Tuning a nanobody against Campylobacter thiol peroxidase

The target, thiol peroxidase from Campylobacter: MPTVTFQGKPVELSGQEINLGDRAPQVRLVAQDLSEIEIASGKHVQIIVAVPSLDTPVCATEARKFNERAASLPNTEVIVVSMDLPFAMGRFCTTEGIKNLRVASDFRDKEFCRRYGTLIASGALAGLSARAIFVIDTAGVVVYKELVSDIASEPDYDAALDFAELVARNSCSN

The starting binder, a nanobody (VHH) of 114 residues: DVQLQESGGGLVQAGGSLRLSCAASGSLLDFNMIGWWRQAPGKEREFVARIIGLELTRLADSVKGRFTISIDSAENTLALQMNRLKPEDTAVYYCFAQDNNKYWGQGTQVTVSS

A model of the two together, with the target as the first chain:
């Protein structure tokens, strides 16, 4: 398993390692209204944004940047995944004016974090998700992965959006 | 173990041109992202140009219209053509490649004098 840091201190991750070109694990998460959101559904290009919690300033900034920039991508959805309960996620979306992305909770079984290898296994944030981005095409293939090296740092938003744009252009011809 | 080696840096007067080259120990066609980043003294490393999936080309706003990124598959090199250089383009330029891992070159200095 790769290692990451939190404010410079090493933390361990657990779960299944996902590589580019792999078929993304299909996982069902809980939306803010308690309905299901399916990861790797095959219906859209999906930008999956894993965060430790929406209640931290870095995670909130991340959600706002994707919310602003995702609106121009065709046949693409952004799903933010965390361990927050669905109710708290709903309040976050209202408070921050989030309308161009979906939020999904992994609270029940931590299945997303285990199947995608983002579960923090040590330190003060144990049990939360590391900061990561996955882009999954409509064939269910992982076409981009970023595991952010320090959990407190921002991801490369532009790279994730560029890969989503590339695969969205190609989704109906392949 | 992928190694990246930049070349083509140097001193140039404002308005001039330079062409940077990056050679890789493995095929550049095997990476899902390749590109150029730069770091000026006292500043954080910043994005300059990238090619994603060998198809999608992106340039930083500050260099659009002046810089061009390309792959020479026969030479297995990544090139950055830099035209109309400005003093603010002065930096160490790093070649970058990514598959499941990230790889950085050692950097090449570009200095643009006024």
């Amino acid at each position: 398993m790769p290692t990451v840091t939190f404010q410079g201190k090493p933390v361990e991750l657990s779960g299944q390692e996902i590589n580019l070109g792999d078929r993304a694990p299909q996982v069902r998460l809980v939306a803010q209204d308690l309905s299901e959101i399916e990861i790797a559904s095959g219906k859209h290009v999906q930008i999956i944004v894993a965060v430790p919690s929406l209640d931290t300033p870095v995670c909130a900034t991340e959600a706002r940047k994707f919310n602003e920039r995702a609106a121009s991508l065709p046949n693409t959805e952004v799903i933010v995944v965390s361990m927050d309960l669905p109710f708290a996620m709903g309040r976050f979306c209202t408070t921050e004016g989030i309308k161009n992305l979906r939020v999904a909770s992994d609270f029940r079984d931590k299945e997303f974090c285990r199947r995608y290898g983002t579960l923090i296994a040590s330190g003060a944030l144990a049990g939360l998700s590391a900061r990561a981005i996955f882009v999954i095409d409509t064939a269910g293939v992982v076409v981009y992965k970023e595991l952010v090296s320090d959990i407190a740092s921002e991801p490369d938003y532009d790279a994730a959006l560029d890969f989503a744009e590339l695969v969205a252009r190609n989704s109906c011809s392949n | 173990d992928v190694q990246l080696q930049e070349s083509g840096g140097g001193l140039v007067q404002a308005g001039g041109s330079l062409r940077l080259s990056c050679a890789a120990s493995g095929s550049l066609l095997d990476f899902n992202m390749i590109g150029w980043w730069r770091q000026a003294p006292g500043k954080e490393r910043e994005f300059v140009a990238r090619i994603i999936g060998l198809e999608l080309t992106r340039l930083a706003d500050s260099v659009k219209g002046r810089f061009t990124i390309s792959i020479d598959s026969a030479e297995n090199t990544l090139a950055l053509q830099m035209n109309r250089l400005k003093p603010e383009d002065t930096a160490v330029y790093y070649c970058f490649a990514q598959d499941n891992n990230k790889y950085w070159g050692q950097g090449t200095q570009v200095t643009v004098s006024s």

The site centers on a helical stretch of the target, where nonpolar A159, F163 and L166 lie among acidic D162 and E165. Loop residues N19, L20 and D156 and the V143–E146 strand complete the surroundings. At the start, the binder's CDR2 meets the helix through I52, E55 and L56, while its R50 and R58 form salt bridges with the target's acids. CDR1 residues N32 and M33 touch target F163, and CDR3 residue N100 reaches the target's N19–L20 loop.

All structures and binding effects here are computed, not measured. Numbering is sequential along each chain, not an antibody scheme. Each round makes mutations in the parent, meaning the best binder so far, and compares the variant with it.

Round 1. Summary for I52→L with L56→P, both in CDR2: a large predicted setback. In the parent, I52 lies against target D162 and F163, and L56 against target D162 and L166. The variant cannot be placed reliably, so its new contacts are unknown. Leucine branches at a different carbon than isoleucine, and proline restricts the backbone and removes its NH. Either could spoil the fit to the helix, and the starting design stays the parent.

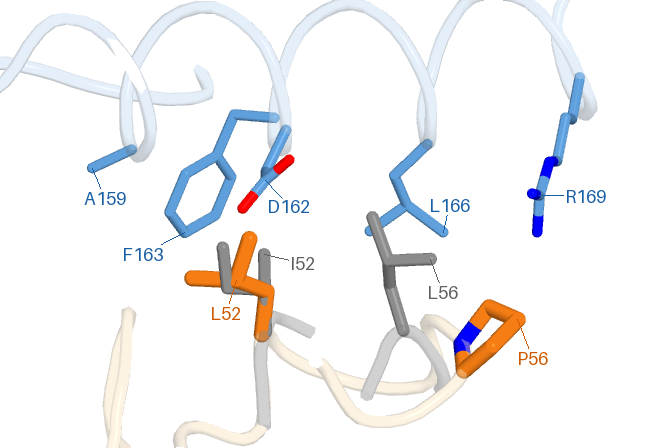
I52→L and L56→P overlaid on the parent's pose near target D162, F163 and L166, with old side chains gray, new ones orange and target residues blue. These views use one predicted model apiece and draw its polar contacts as dashes; the text counts only contacts that most of the models share.

Round 2. Here is how I52→M with D99→L fares: it is predicted to bind much worse. Binder I52 loses its compact, branched shape beside target D162 and F163, while CDR3 residue D99, which only grazes target L20, loses its charge. No dependable pose emerges. A flexible methionine may fill the space less well, but the two mutations cannot be judged separately. Neither is kept.

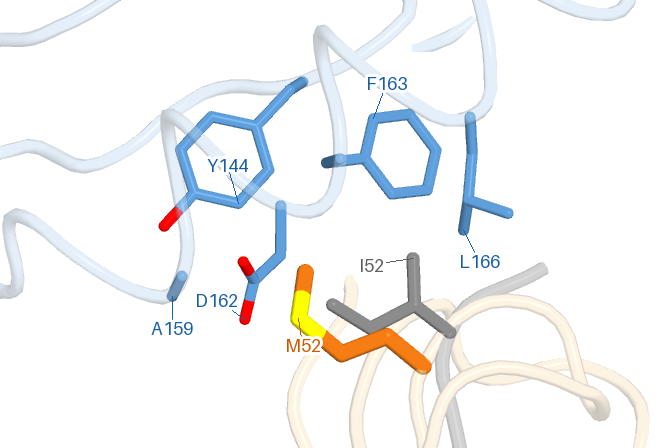
I52→M beside target A159, D162, F163 and L166.

Round 3. G53→R against the parent: the predicted advantage goes to the variant. Glycine at this CDR2 position hardly reaches target F163 and L166, whereas arginine rests against both. Its long hydrocarbon stem probably covers this nonpolar patch, with the charged tip able to stay in water. Elsewhere, binder N32 gains a hydrogen bond to the backbone of target V143, and binder E55 gains one to target N170, so the benefit may be partly indirect. This variant becomes the parent.

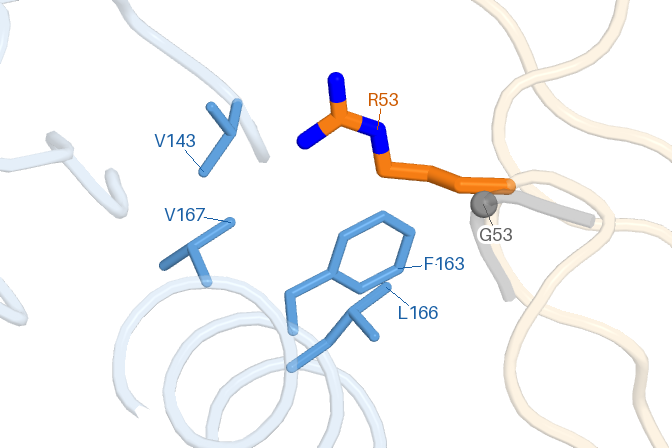
G53→R with target V143, F163, L166 and V167.

Round 4. Summary for I34→L with L56→F: a predicted improvement. Position 34 in CDR1 makes no lasting contact with the target before or after. At CDR2 position 56, leucine touches target D162 and L166, and phenylalanine extends that footprint to E165 and R169. A broad ring plausibly covers more of the helix, although an internal effect of L34 cannot be excluded. The hydrogen bond from binder E55 to target N170 disappears. Both mutations join R53 in the new parent.

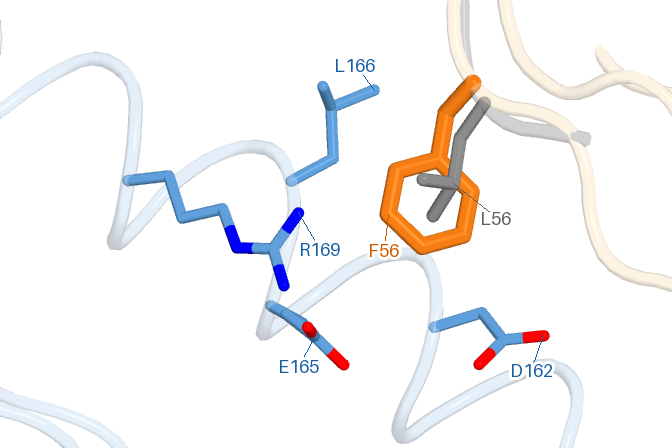
L56→F with target D162, E165, L166 and R169.

Round 5. With N100→S in CDR3, the variant is expected to bind worse. The parent's asparagine sits against target N19 and forms a hydrogen bond with the backbone of target L20. Serine only brushes these residues. It is still polar, but it seems too short to hold the loop, so N100 stays.

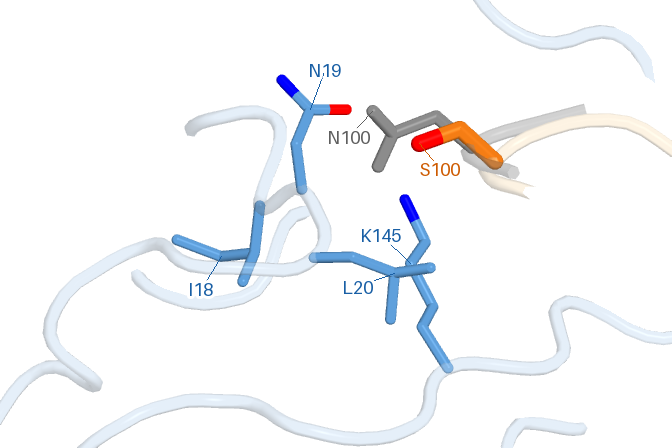
N100→S near target I18, N19, L20 and K145.

Round 6. N32→L with F56→Y against the parent: a large predicted advantage to the parent. Binder N32 touches target L20 and F163 and bonds to the backbone of target V143, while binder F56 spans the helix from D162 to R169. The variant has no trustworthy pose. Leucine's side chain cannot form hydrogen bonds, and tyrosine adds a hydroxyl that needs room and a partner. Either could be responsible, and both are dropped.

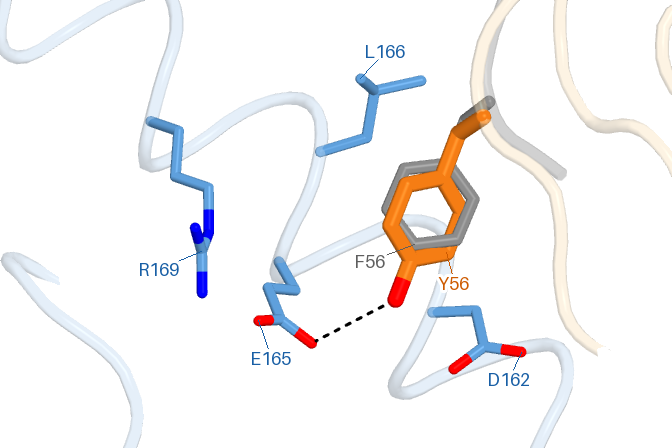
F56→Y with target D162, E165, L166 and R169.

Round 7. Summary for N32→Q with F56→L: a large setback in predicted binding. Binder Q32 still touches target L20 and F163 but lacks the bond to the V143 backbone, perhaps because its extra carbon displaces the amide. Binder L56 retains target D162 and gives up E165, L166 and R169. Both losses may contribute, and the parent is unchanged.

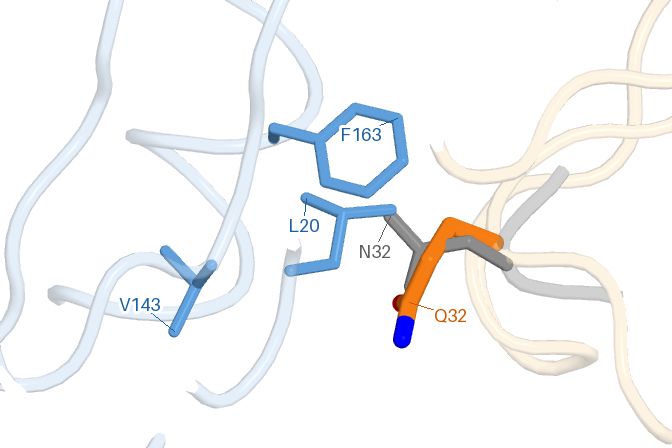
N32→Q with target L20, V143 and F163.

Round 8. As for R50→G in CDR2, this variant is predicted to bind far worse. The arginine forms salt bridges with target D156 and D162 and leans on A159. Glycine has no side chain to do any of this, and the model finds no convincing pose. Since this is the only mutation, R50 looks like an anchor for the acidic part of the site, and it stays.

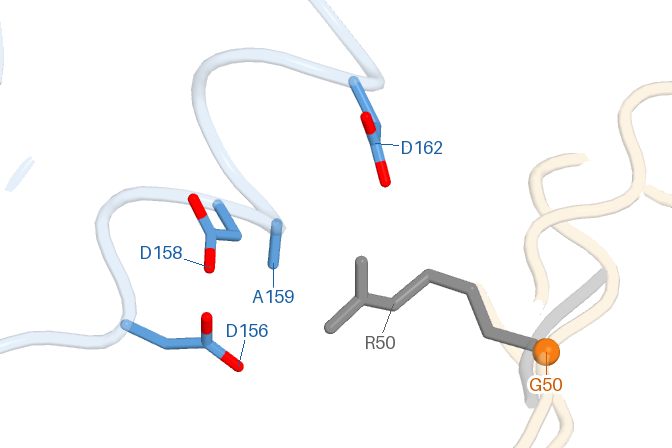
R50→G overlaid on the parent's pose near target D156, D158, A159 and D162.

Round 9. I52→R against the parent: the prediction strongly favors the parent. Binder I52 adjoins target D162 and F163, so an arginine might seem well placed to pair with the acid. Yet the variant cannot be positioned with any certainty. The space probably suits a compact nonpolar group better than a long, charged one, and I52 is retained.

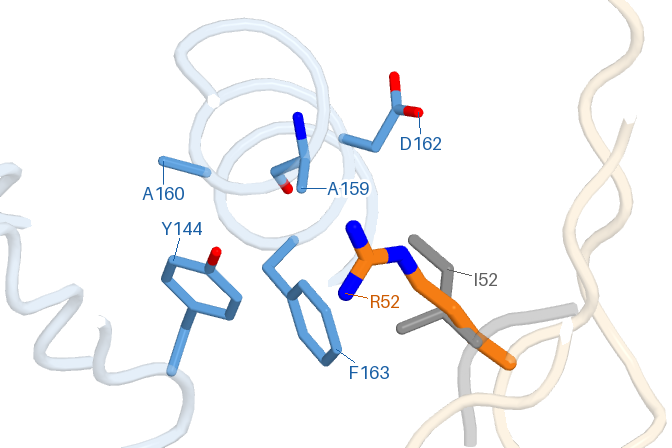
I52→R overlaid on the parent's pose near target Y144, A159, D162 and F163.

Round 10. Summary for L54→G in CDR2: a neutral change in predicted binding. Neither leucine nor glycine keeps a steady hold on the target here, which likely explains the tolerance. Neighboring binder residue R53 loses contact with target F163, at no evident cost. With nothing gained, the parent keeps L54.

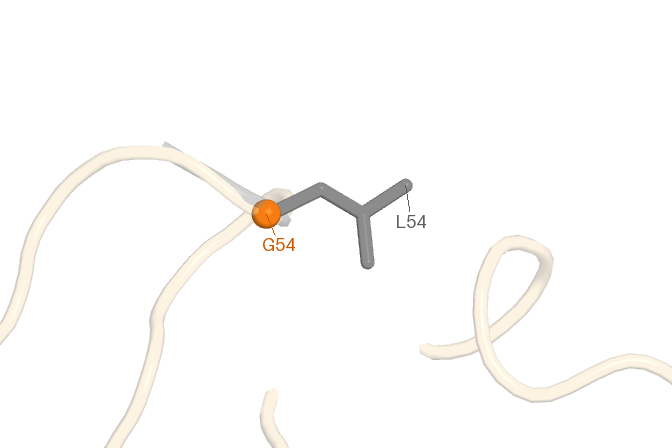
L54→G, with no target residue close enough to be drawn.

Round 11. For I52→P with R58→N, both in CDR2, the expectation is much weaker binding. The parent's I52 meets target D162 and F163. Its R58 forms salt bridges with target D162 and E165, though it also sits near the like charge of target R69. Asparagine would relieve that repulsion but forfeit the salt bridges, and proline could distort the loop. Without a reliable pose, the effects cannot be untangled. Neither mutation carries forward.

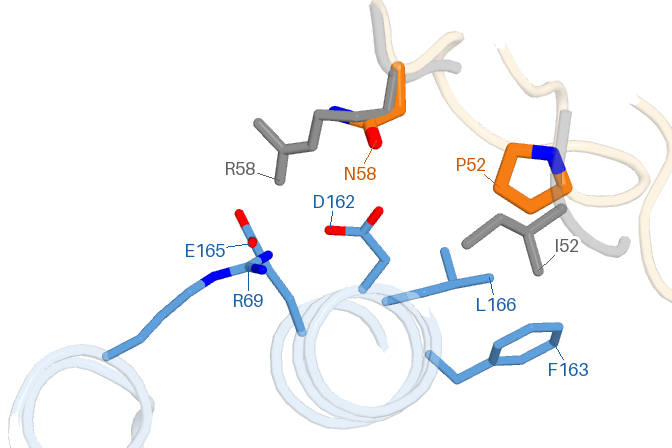
I52→P and R58→N overlaid on the parent's pose near target R69, D162, F163 and E165.

Round 12. N32→D against the parent: the parent has the predicted advantage. Aspartate keeps the contact with target F163 but loses target L20 and the bond to the V143 backbone. Although nearly the same shape as asparagine, it has no side-chain hydrogen bond donor and brings a charge to a nonpolar patch, either of which may hurt. Binder R53 also slips off target F163, and binder Q98 loses its hydrogen bond to the backbone of target K145. N32 stays.

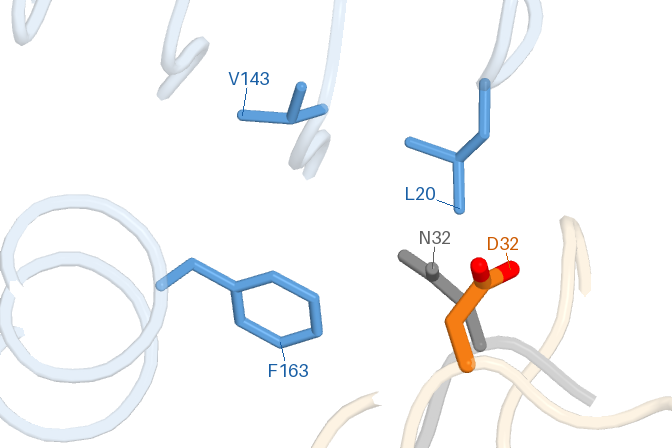
N32→D with target L20, V143 and F163.

Round 13. Summary for E55→F with Q98→D: a major predicted setback. In the parent, CDR2 residue E55 rests against target L166, and CDR3 residue Q98 bonds to the backbone of target K145. No credible pose is found for the variant. The shorter aspartate may miss the strand or be repelled by target E146, or the bulky ring may not fit beside L166. Both mutations are discarded.

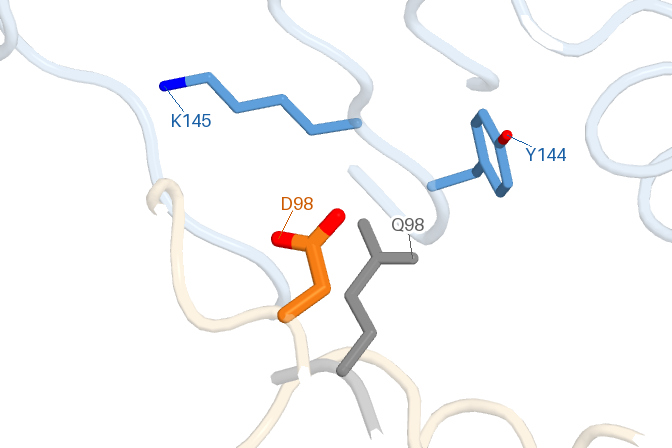
Q98→D with target Y144 and K145.

Round 14. The variant with R53→M and F56→L is modelled as binding worse. Binder M53 touches target F163 and L166 just as arginine does, while binder L56 keeps target D162 and L166 but loses E165 and R169. Binder R58 also comes close to the like charge of target R169. The smaller footprint at 56 fits rounds 4 and 7, but the lost charge at 53 could matter too. The parent stands.

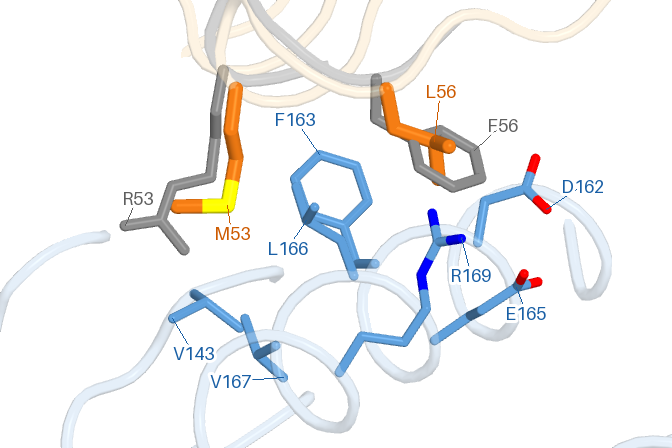
F56→L and R53→M with target D162, F163, E165, L166 and R169.

Round 15. R50→K with D99→P against the parent: the computed advantage lies heavily with the parent. Binder K50 keeps the salt bridge to target D162 but loses D156 and A159. Binder position 99 only skims target L20 as either residue. Lysine's single amino group apparently cannot span the acids as arginine's broad guanidinium does, though proline may also disturb CDR3. Neither is adopted.

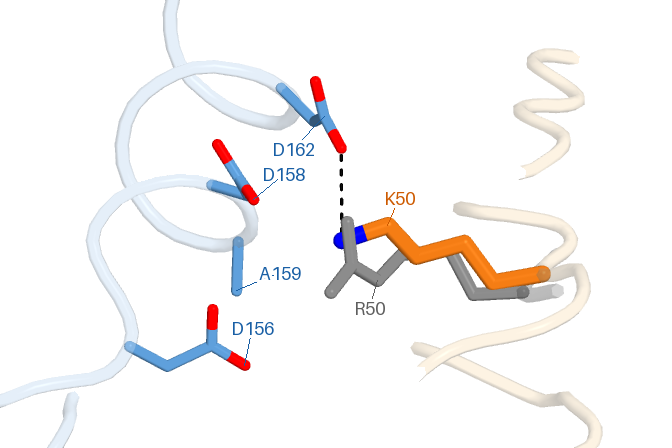
R50→K with target D156, D158, A159 and D162.

The best design overall comes from round 4 and carries I34→L, G53→R and L56→F. It is predicted to bind far better than the starting design, and its interface is modelled with confidence.

Final sequence: DVQLQESGGGLVQAGGSLRLSCAASGSLLDFNMLGWWRQAPGKEREFVARIIRLEFTRLADSVKGRFTISIDSAENTLALQMNRLKPEDTAVYYCFAQDNNKYWGQGTQVTVSS

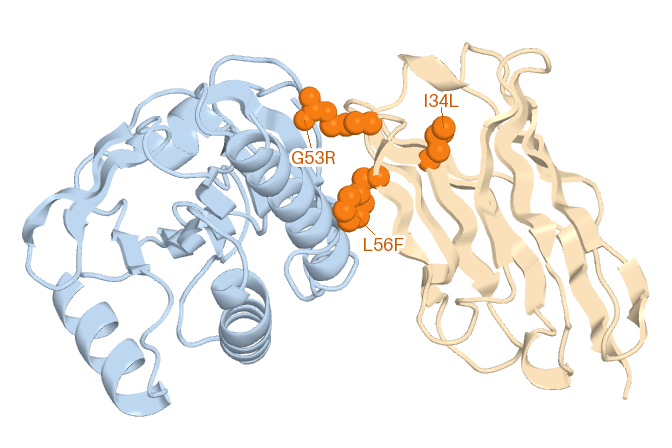
The whole final complex, with the target pale blue, the binder pale orange and side chains that differ from the start as orange spheres.

For this target, the predictions favor a binder that covers the nonpolar face of the helix and pairs with the acids beside it. Around target A159, F163 and L166, that means binder M33, a compact I52, a long side chain such as arginine at 53 and probably phenylalanine at 56. Every variant that replaces I52 fares much worse, though only I52→R tests the position alone. For target D156, D162 and E165, the predictions favor arginine at binder 50 and, less certainly, at 58.

At the edges, they favor amides of the right length: binder N32, Q98 and N100 bond to the backbones of target V143, K145 and L20, respectively. Binder K102 adds a salt bridge to target E146, though its contribution is untested, and position 54 tolerates glycine. The changes to avoid, on these predictions, are removing the arginine at 50, putting a long charged side chain at 52, turning N32 into an acid and shortening N100. Even substitutions that look conservative deserve caution, because reach and shape appear to matter here as much as chemical class.